# Nanobody replacements against SecB

The target is preprotein translocase subunit SecB from Thermoanaerobacteraceae.

Target sequence: MEDNYKEMIKNIELVNIYLSKLNCIRTSDHKKLLQGINVNFNHNFELGELRGDNFDCKASFNVKGVKEDIEILEINAEFIATYHLENASNIDKELIDKFVKINLPLNVWPYGRELISSMTVRMGLPPLILSTYKIV

Starting nanobody, numbered sequentially along the chain: QVQLQESGGGLVQAGGSLRLSCAASAANFEDYAMGWYRQAPGKERAAAAAAMTDGTIYAADSVKGRFTISRDNAKNTVYLQMNSLKPEDTAVYYCAAAKGSDIWNFYWGQGTQVTVSS

Predicted complex (target, then binder):
């Protein structure tokens, strides 16, 4: 596993990352935006389409701001990361699953962090800085 | 808690410059993202510029090239240099500070009036 994974990683190249979906909503009630807001953050990383020597991964980021048990803000974003891998047809499923869990987040997390902070500012709020990604 | 005090507002002619200052009473000021927001009469408060903790800068399209945010962590102060002022820049300007991701804490100053005459 470890040696085969390292060999696979040496041959994978990130070709592109792009934003495929974005939805941002906030309350018009300015009084709810004057104080701190509780944040529920969720993410999902999954394998997408295989196309010859390329494969896609999906990275979804969901932020919900909550005040007094009422959702007052939501940001939903989806990125597509496209990877190139020679001999992709020979890839063990176990290795690809490990890549999606371990390496994919390392590549896409900075994109989610930047988007969330820039969107909260554009939505008239102080910036929300997403925590670092943790593998536990 | 964080308290924020703005200063440097006033009356200025179009084309002029002002520099706003915001003094923060905060432990670990460098951990806060800082921003300047403005509210014109009858409008919602909107971001003018923000400085993230990692050094990233945001500026609204309406002020790009004219407004510059900067911070001095040694003095617990954030600045907004406003050049080439236009009458549409007339607003109350608010300083904001933010910290946290699970509990998103943020604080506002009381505001300083900027009036740009034609």
């Amino acid at each position: 596993m470890e040696d085969n994974y390292k060999e696979m990683i040496k041959n994978i190249e990130l070709v592109n990352i792009y934003l495929s979906k974005l939805n941002c909503i906030r309350t018009s009630d300015h009084k709810k935006l004057l104080q701190g807001i509780n944040v529920n953050f969720n993410h999902n990383f999954e394998l997408g389409e295989l196309r010859g020597d390329n494969f896609d991964c999906k990275a979804s980021f969901n932020v919900k701001g909550v005040k007094e048990d009422i959702e007052i803000l939501e940001i939903n974003a989806e990125f597509i990361a496209t990877y190139h891998l020679e001999n992709a047809s020979n890839i063990d499923k176990e290795l690809i699953d490990k890549f999606v869990k371990i390496n994919l987040p390392l590549n896409v997390w900075p994109y989610g962090r930047e988007l969330i902070s820039s969107m909260t500012v554009r939505m008239g709020l102080p910036p929300l800085i997403l925590s670092t990604y943790k593998i536990v | 808690q964080v308290q924020l005090q703005e200063s440097g507002g006033g009356l200025v002619q179009a084309g002029g410059s002002l520099r706003l200052s915001c003094a923060a009473s905060a432990a670990n000021f460098e951990d806060y993202a800082m921003g300047w927001y403005r509210q014109a009469p009858g409008k919602e408060r909107a971001a003018a510029a923000a400085a993230m903790t990692d050094g990233t800068i945001y500026a609204a399209d309406s002020v790009k090239g004219r407004f510059t945010i900067s911070r001095d962590n040694a003095k617990n102060t954030v600045y907004l240099q406003m050049n080439s002022l236009k009458p549409e820049d007339t607003a109350v300007y608010y300083c904001a500070a933010a910290k946290g991701s699970d509990i998103w804490n943020f604080y506002w100053g009381q505001g300083t009036q900027v009036t740009v005459s034609s």

All structures and changes in binding described here are computed predictions, unconfirmed by measurement.

## Lysine in place of Tyr58 and Ser101, phenylalanine in place of Asp102

How do these CDR2 and CDR3 replacements fare? Predicted binding is far weaker, so the starting design remains the parent sequence. In it, Tyr58 rests against the target's helical Val121 and Arg122, Ser101 hydrogen-bonds to target Ser131, and Asp102 pairs backbones with target Val39. The variant has no reliable placement, leaving the cause unresolved.

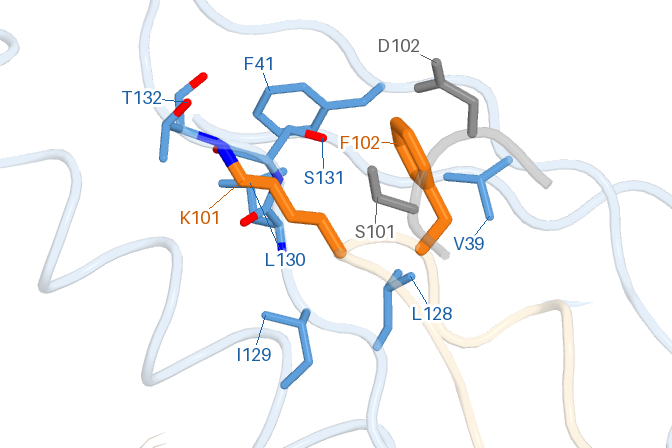
Lys101 and Phe102 are overlaid on the parent's pose near target Val39, Leu130 and Ser131, with old side chains gray, new ones orange and target residues blue. The close-ups each come from a single predicted structure, whose polar contacts are dashed; the text follows the consensus of the predictions, so the two can differ.

## Aspartate in place of Tyr58, lysine in place of Ser101, arginine in place of Trp104

What do three charged residues do? Predicted affinity decreases sharply, and they are dropped. Trp104 normally nestles among the target's Ile37, Val39, Leu73, Thr120 and Leu125 through Leu128. Arginine probably suits this largely nonpolar pocket poorly, although the variant's position is uncertain and no replacement is isolated.

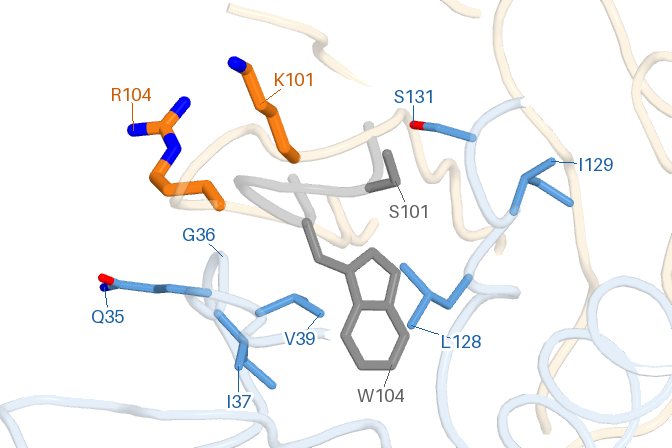
Arg104 and Lys101 are overlaid on the parent's pose near target Ile37, Val39 and Ser131.

## Tryptophan in place of Ala33, phenylalanine in place of Asp102, histidine in place of Ile103

Do rings help in CDR1 and CDR3? The variant comes out behind in the prediction and is discarded. In the parent sequence, Ala33 meets target Pro127, while Ile103 grazes target Ile37 and Asn38. Tryptophan might crowd the proline, but no dependable pose emerges to show it.

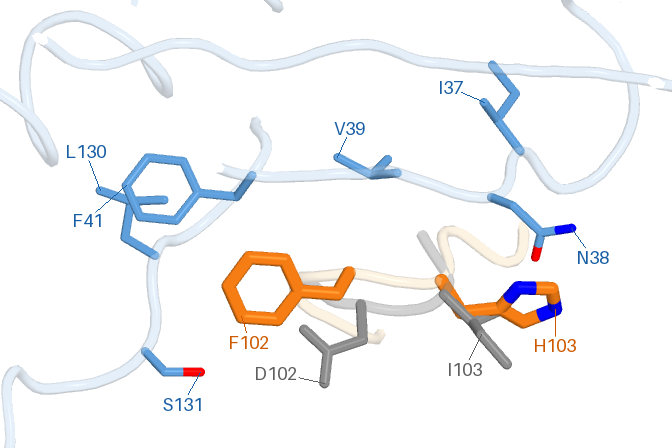
Phe102 and His103 appear with target Ile37, Asn38 and Val39.

## Methionine in place of Ala50 and Ala96, phenylalanine in place of Met52, isoleucine in place of Asp102

Is more hydrophobic bulk in CDR2 and CDR3 useful? Predicted binding is weaker, and the parent sequence stands. Ala50, Met52 and Ala96 lie by the target's Val121, Pro127 and Pro126, respectively. Larger residues may not fit, though the variant cannot be placed with confidence.

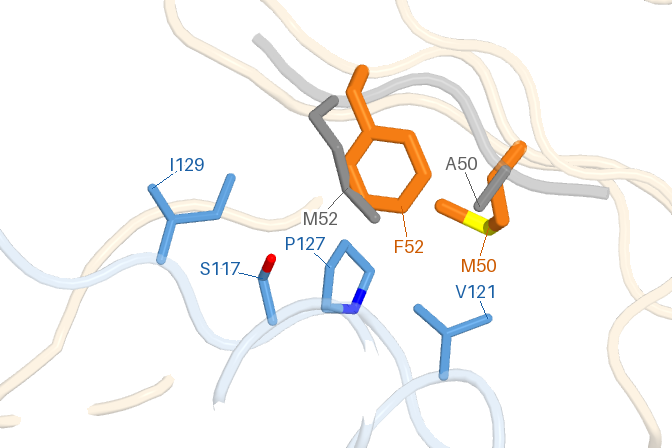
Phe52 and Met50 appear with target Val121 and Pro127.

## Serine in place of Ala98

What does one hydroxyl in CDR3 change? Predicted affinity increases, and this becomes the parent sequence. Serine preserves alanine's contact with target Pro126 and adds a hydrogen bond to the backbone of target Pro127. That bond, gained with little extra bulk, likely explains the improvement.

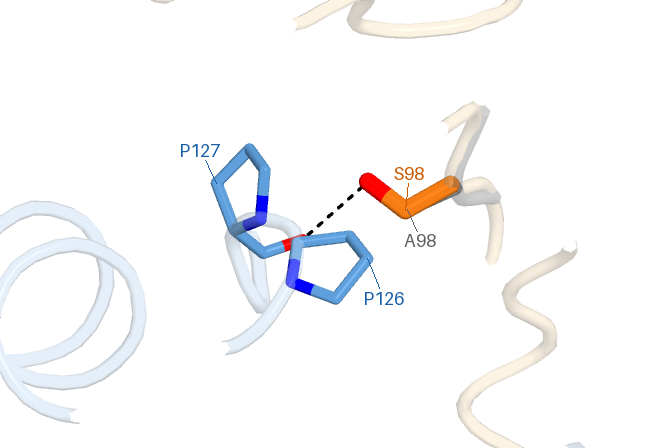
Ser98 appears with target Pro126 and Pro127.

## Glutamate in place of Ser101

Does a longer, acidic side chain matter here? Predicted binding is essentially unchanged, so serine stays. Glutamate keeps the contacts with target Leu130 and Ser131 and adds a hydrogen bond to the latter's backbone. Meanwhile, the binder's Trp104 loses touch with target Pro126, perhaps offsetting the gain.

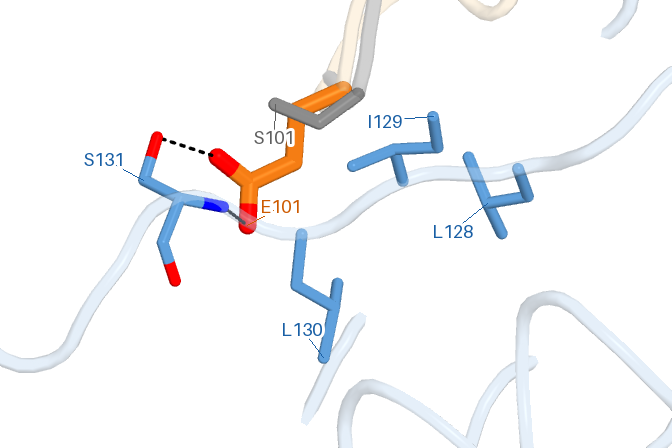
Glu101 appears with target Leu130 and Ser131.

## Tyrosine in place of Met52

How does this CDR2 replacement fare alone? It comes out behind in the prediction, and methionine stays. Both residues touch target Pro127, but the binder's Tyr58 now loses target Arg122, and Ser101 loses its hydrogen bond to target Ser131. The rigid ring may shift how the nanobody sits.

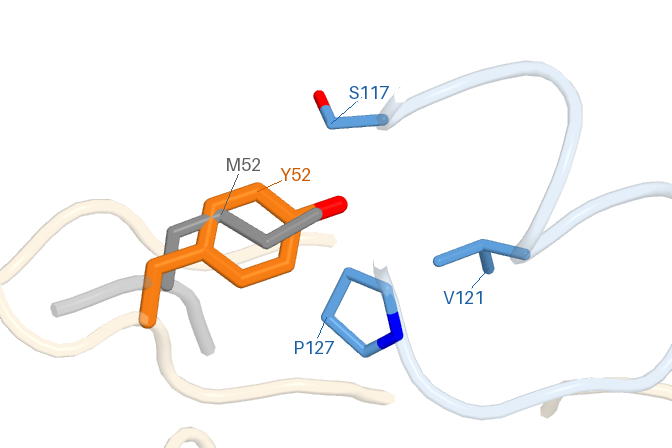
Tyr52 appears with target Ser117, Val121 and Pro127.

## Glutamate in place of Ser101, asparagine in place of Ile103, arginine in place of Asn105

What follows from these three CDR3 replacements? Predicted binding is stronger, and all three enter the parent sequence. Glu101 again bonds to the side chain and backbone of target Ser131, while Asn103 and Arg105 only brush the target. The binder's Ala33 and Met52 gain target Ile129, and Phe106 pairs backbones with target Gln35, though Trp104 loses target Pro126. Since glutamate alone was neutral, one or both companions probably contribute, perhaps by adjusting the loop.

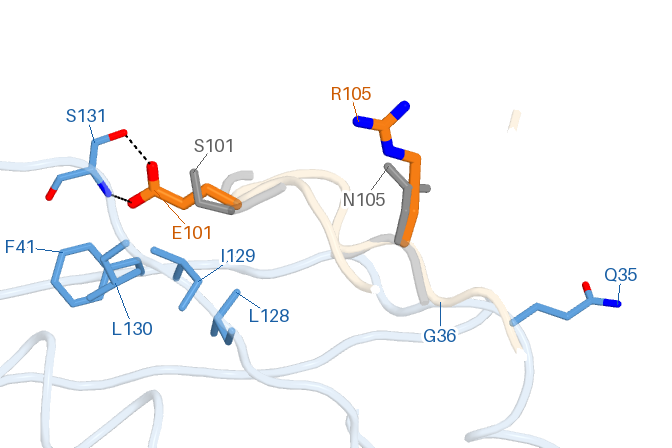
Glu101 and Arg105 appear with target Gln35, Gly36, Leu130 and Ser131.

## Tyrosine in place of Met52

What does this replacement do in the updated parent sequence? Predicted affinity decreases, so it is rejected. Methionine reaches the target's Ser117, Pro127 and Ile129, whereas tyrosine meets Val121 and Pro127. The binder also loses the Ala33 contact and Phe106 backbone bond gained in the previous step, suggesting that flexible methionine fits this arrangement better.

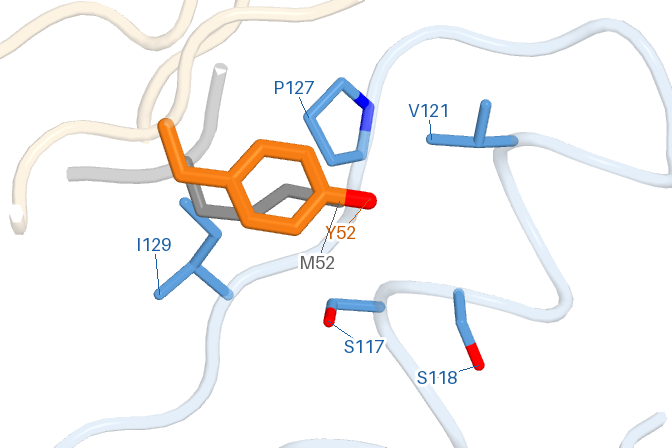
Tyr52 appears with target Ser117, Val121, Pro127 and Ile129.

## Tyrosine in place of Met52 and Trp104, leucine in place of Lys99

How does this combination compare? It comes out far behind in the prediction and is set aside. Tyr104 retains much of the pocket but loses target Thr120, and its hydrogen bond moves from the backbone of target Pro127 to Pro126. Tyr52 keeps only target Pro127, and position 99 has no lasting contact before or after. The binder's Glu44 and Phe106 lose contacts too, so no single cause stands out.

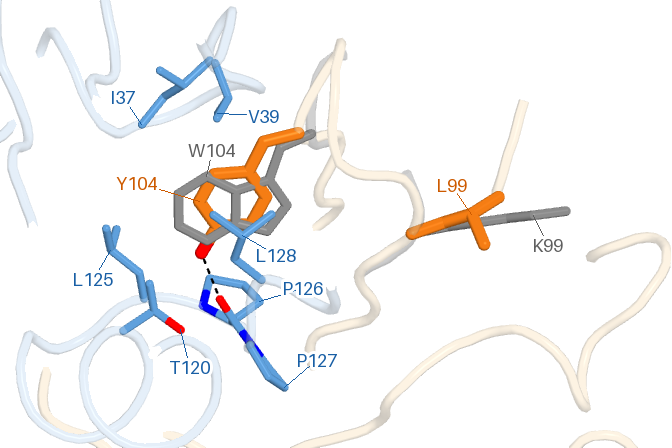
Tyr104 and Leu99 appear with target Ile37, Thr120, Pro126 and Pro127.

## Threonine in place of Glu101

Will a shorter polar residue serve? Predicted binding is weaker, and glutamate stays. Threonine still touches target Leu130 but exchanges the bonds to target Ser131 for one to the backbone of target Ile129. The binder's Ala33 loses Ile129, and Phe106 loses its backbone bond, so the cost may extend beyond this position.

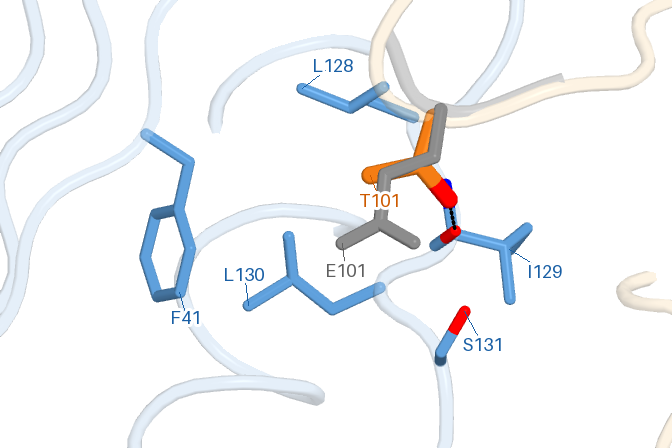
Thr101 appears with target Ile129, Leu130 and Ser131.

## Lysine in place of Ala50, asparagine in place of Ser98, proline in place of Asn103

What happens with these CDR2 and CDR3 replacements? Predicted affinity decreases greatly, and none is kept. With no trustworthy pose, explanations are tentative. Lysine brings charge toward target Val121, asparagine may disturb serine's bond to target Pro127, and proline could distort the stretch pairing with target Ile37 and Val39.

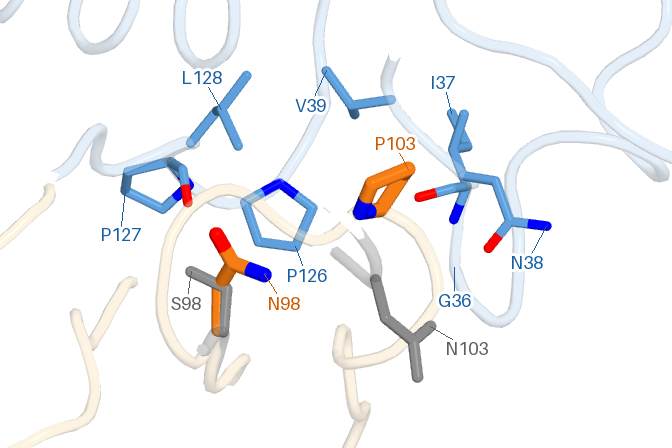
Pro103 and Asn98 are overlaid on the parent's pose near target Ile37, Asn38, Pro126 and Pro127.

## Valine in place of Met34, tyrosine in place of Met52 and Trp104, arginine in place of Gly55

How do replacements across all three CDRs fare? The variant comes out ahead in the prediction and becomes the parent sequence. Tyr52 now touches only target Ile129. Tyr104 gives up the target's Thr120, Leu125 and Pro127 but hydrogen-bonds to the Pro126 backbone, and the binder's Ile57 takes up Pro127. Val34 skims that same proline, while position 55 still has no stable contact.

Both tyrosines were in the unfavorable Leu99 variant, so their effect appears to depend on context. The contacts do not fully explain the reversal.

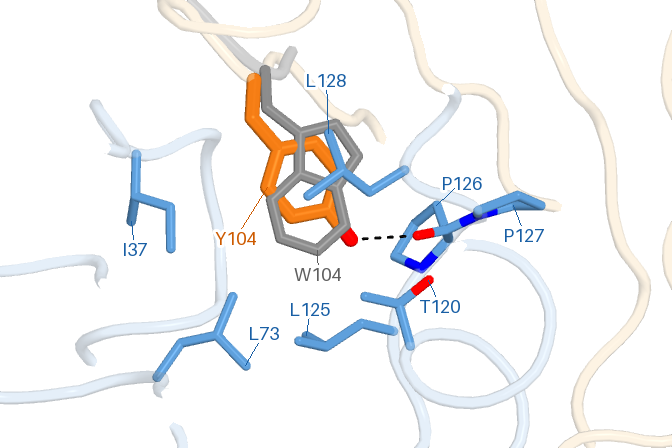
Tyr104 appears with target Ile37, Leu73, Pro126 and Leu128.

## Isoleucine in place of Ser98 and Gly100, glutamine in place of Asn103, leucine in place of Tyr104

What does this more aliphatic CDR3 do? Predicted binding is much weaker, and the parent sequence is retained. The side chains of Ile98 and Leu104 cannot hydrogen-bond to the target's Pro127 and Pro126 as serine and tyrosine can, and Ile100 may stiffen the loop. The pose is too uncertain to separate these possibilities.

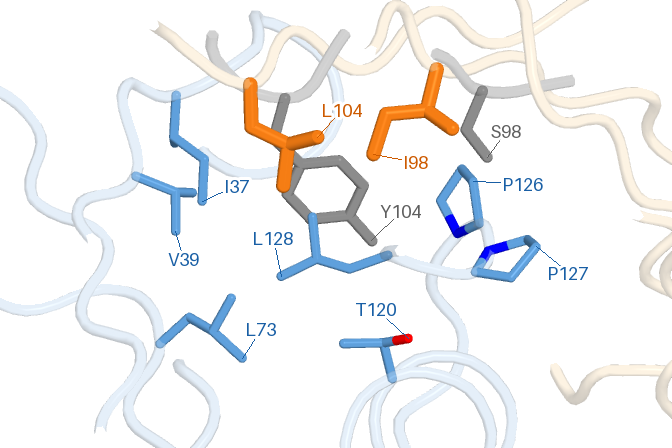
Leu104 and Ile98 appear with target Ile37, Val39, Pro126 and Pro127.

## Phenylalanine in place of Glu101, glutamate in place of Asp102

What comes of changing these CDR3 neighbors? Predicted affinity increases, and both are kept. Phe101 gives up the bonds to target Ser131 and lies against the target's Phe41, Leu128, Ile129 and Leu130. Glu102 preserves the backbone pairing with target Val39, and the binder's Ile57 gains target Ser117 and Ser118. Covering the hydrophobic patch is a plausible explanation, though neither replacement is tested alone.

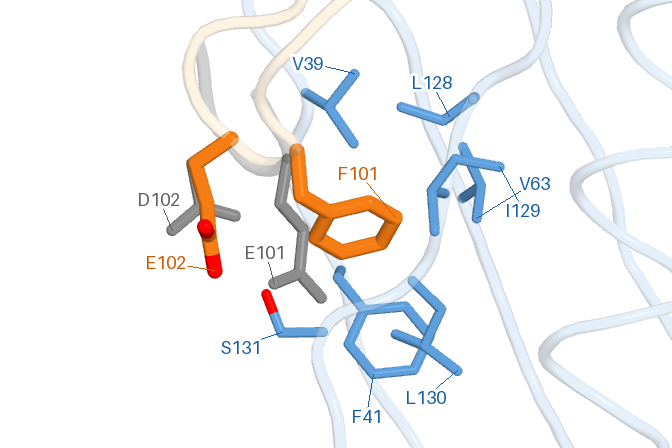
Phe101 and Glu102 appear with target Val39, Phe41, Leu128 and Leu130.

## What SecB wants from a binder

The last step gives the best design overall, with a confidently modelled interface and far stronger predicted binding than the start.

Final nanobody: QVQLQESGGGLVQAGGSLRLSCAASAANFEDYAVGWYRQAPGKERAAAAAAYTDRTIYAADSVKGRFTISRDNAKNTVYLQMNSLKPEDTAVYYCAASKGFENYRFYWGQGTQVTVSS

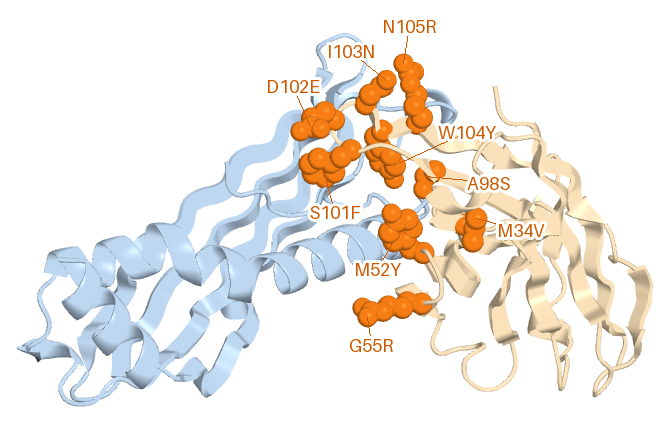
The final complex shows the target in pale blue, the binder in pale orange and side chains differing from the start as orange spheres.

The predictions favor a CDR3 that pairs backbones with target Val39 and Ile37 through binder positions 102 and 104. They favor an aromatic hydrogen-bond donor at 104, a small hydroxyl at 98 beside target Pro126 and Pro127, and phenylalanine at 101, tested together with Glu102, over the patch around target Phe41.

The binder's unchanged Tyr37, Phe106 and Trp108 supply aromatic contacts to the target's loops around Leu34 and Leu125, while Glu44 forms a salt bridge with target Arg26. Binder Ala47, Ala50 and Tyr58 cover target Val121.

The predictions disfavor threonine at binder position 101 and tyrosine introduced alone at 52. They also caution against bulk at 33, 50 or 98, losing the ring at 58 or 104, lysine at 101 and hydrophobic residues at 102, although those replacements appear only in combinations.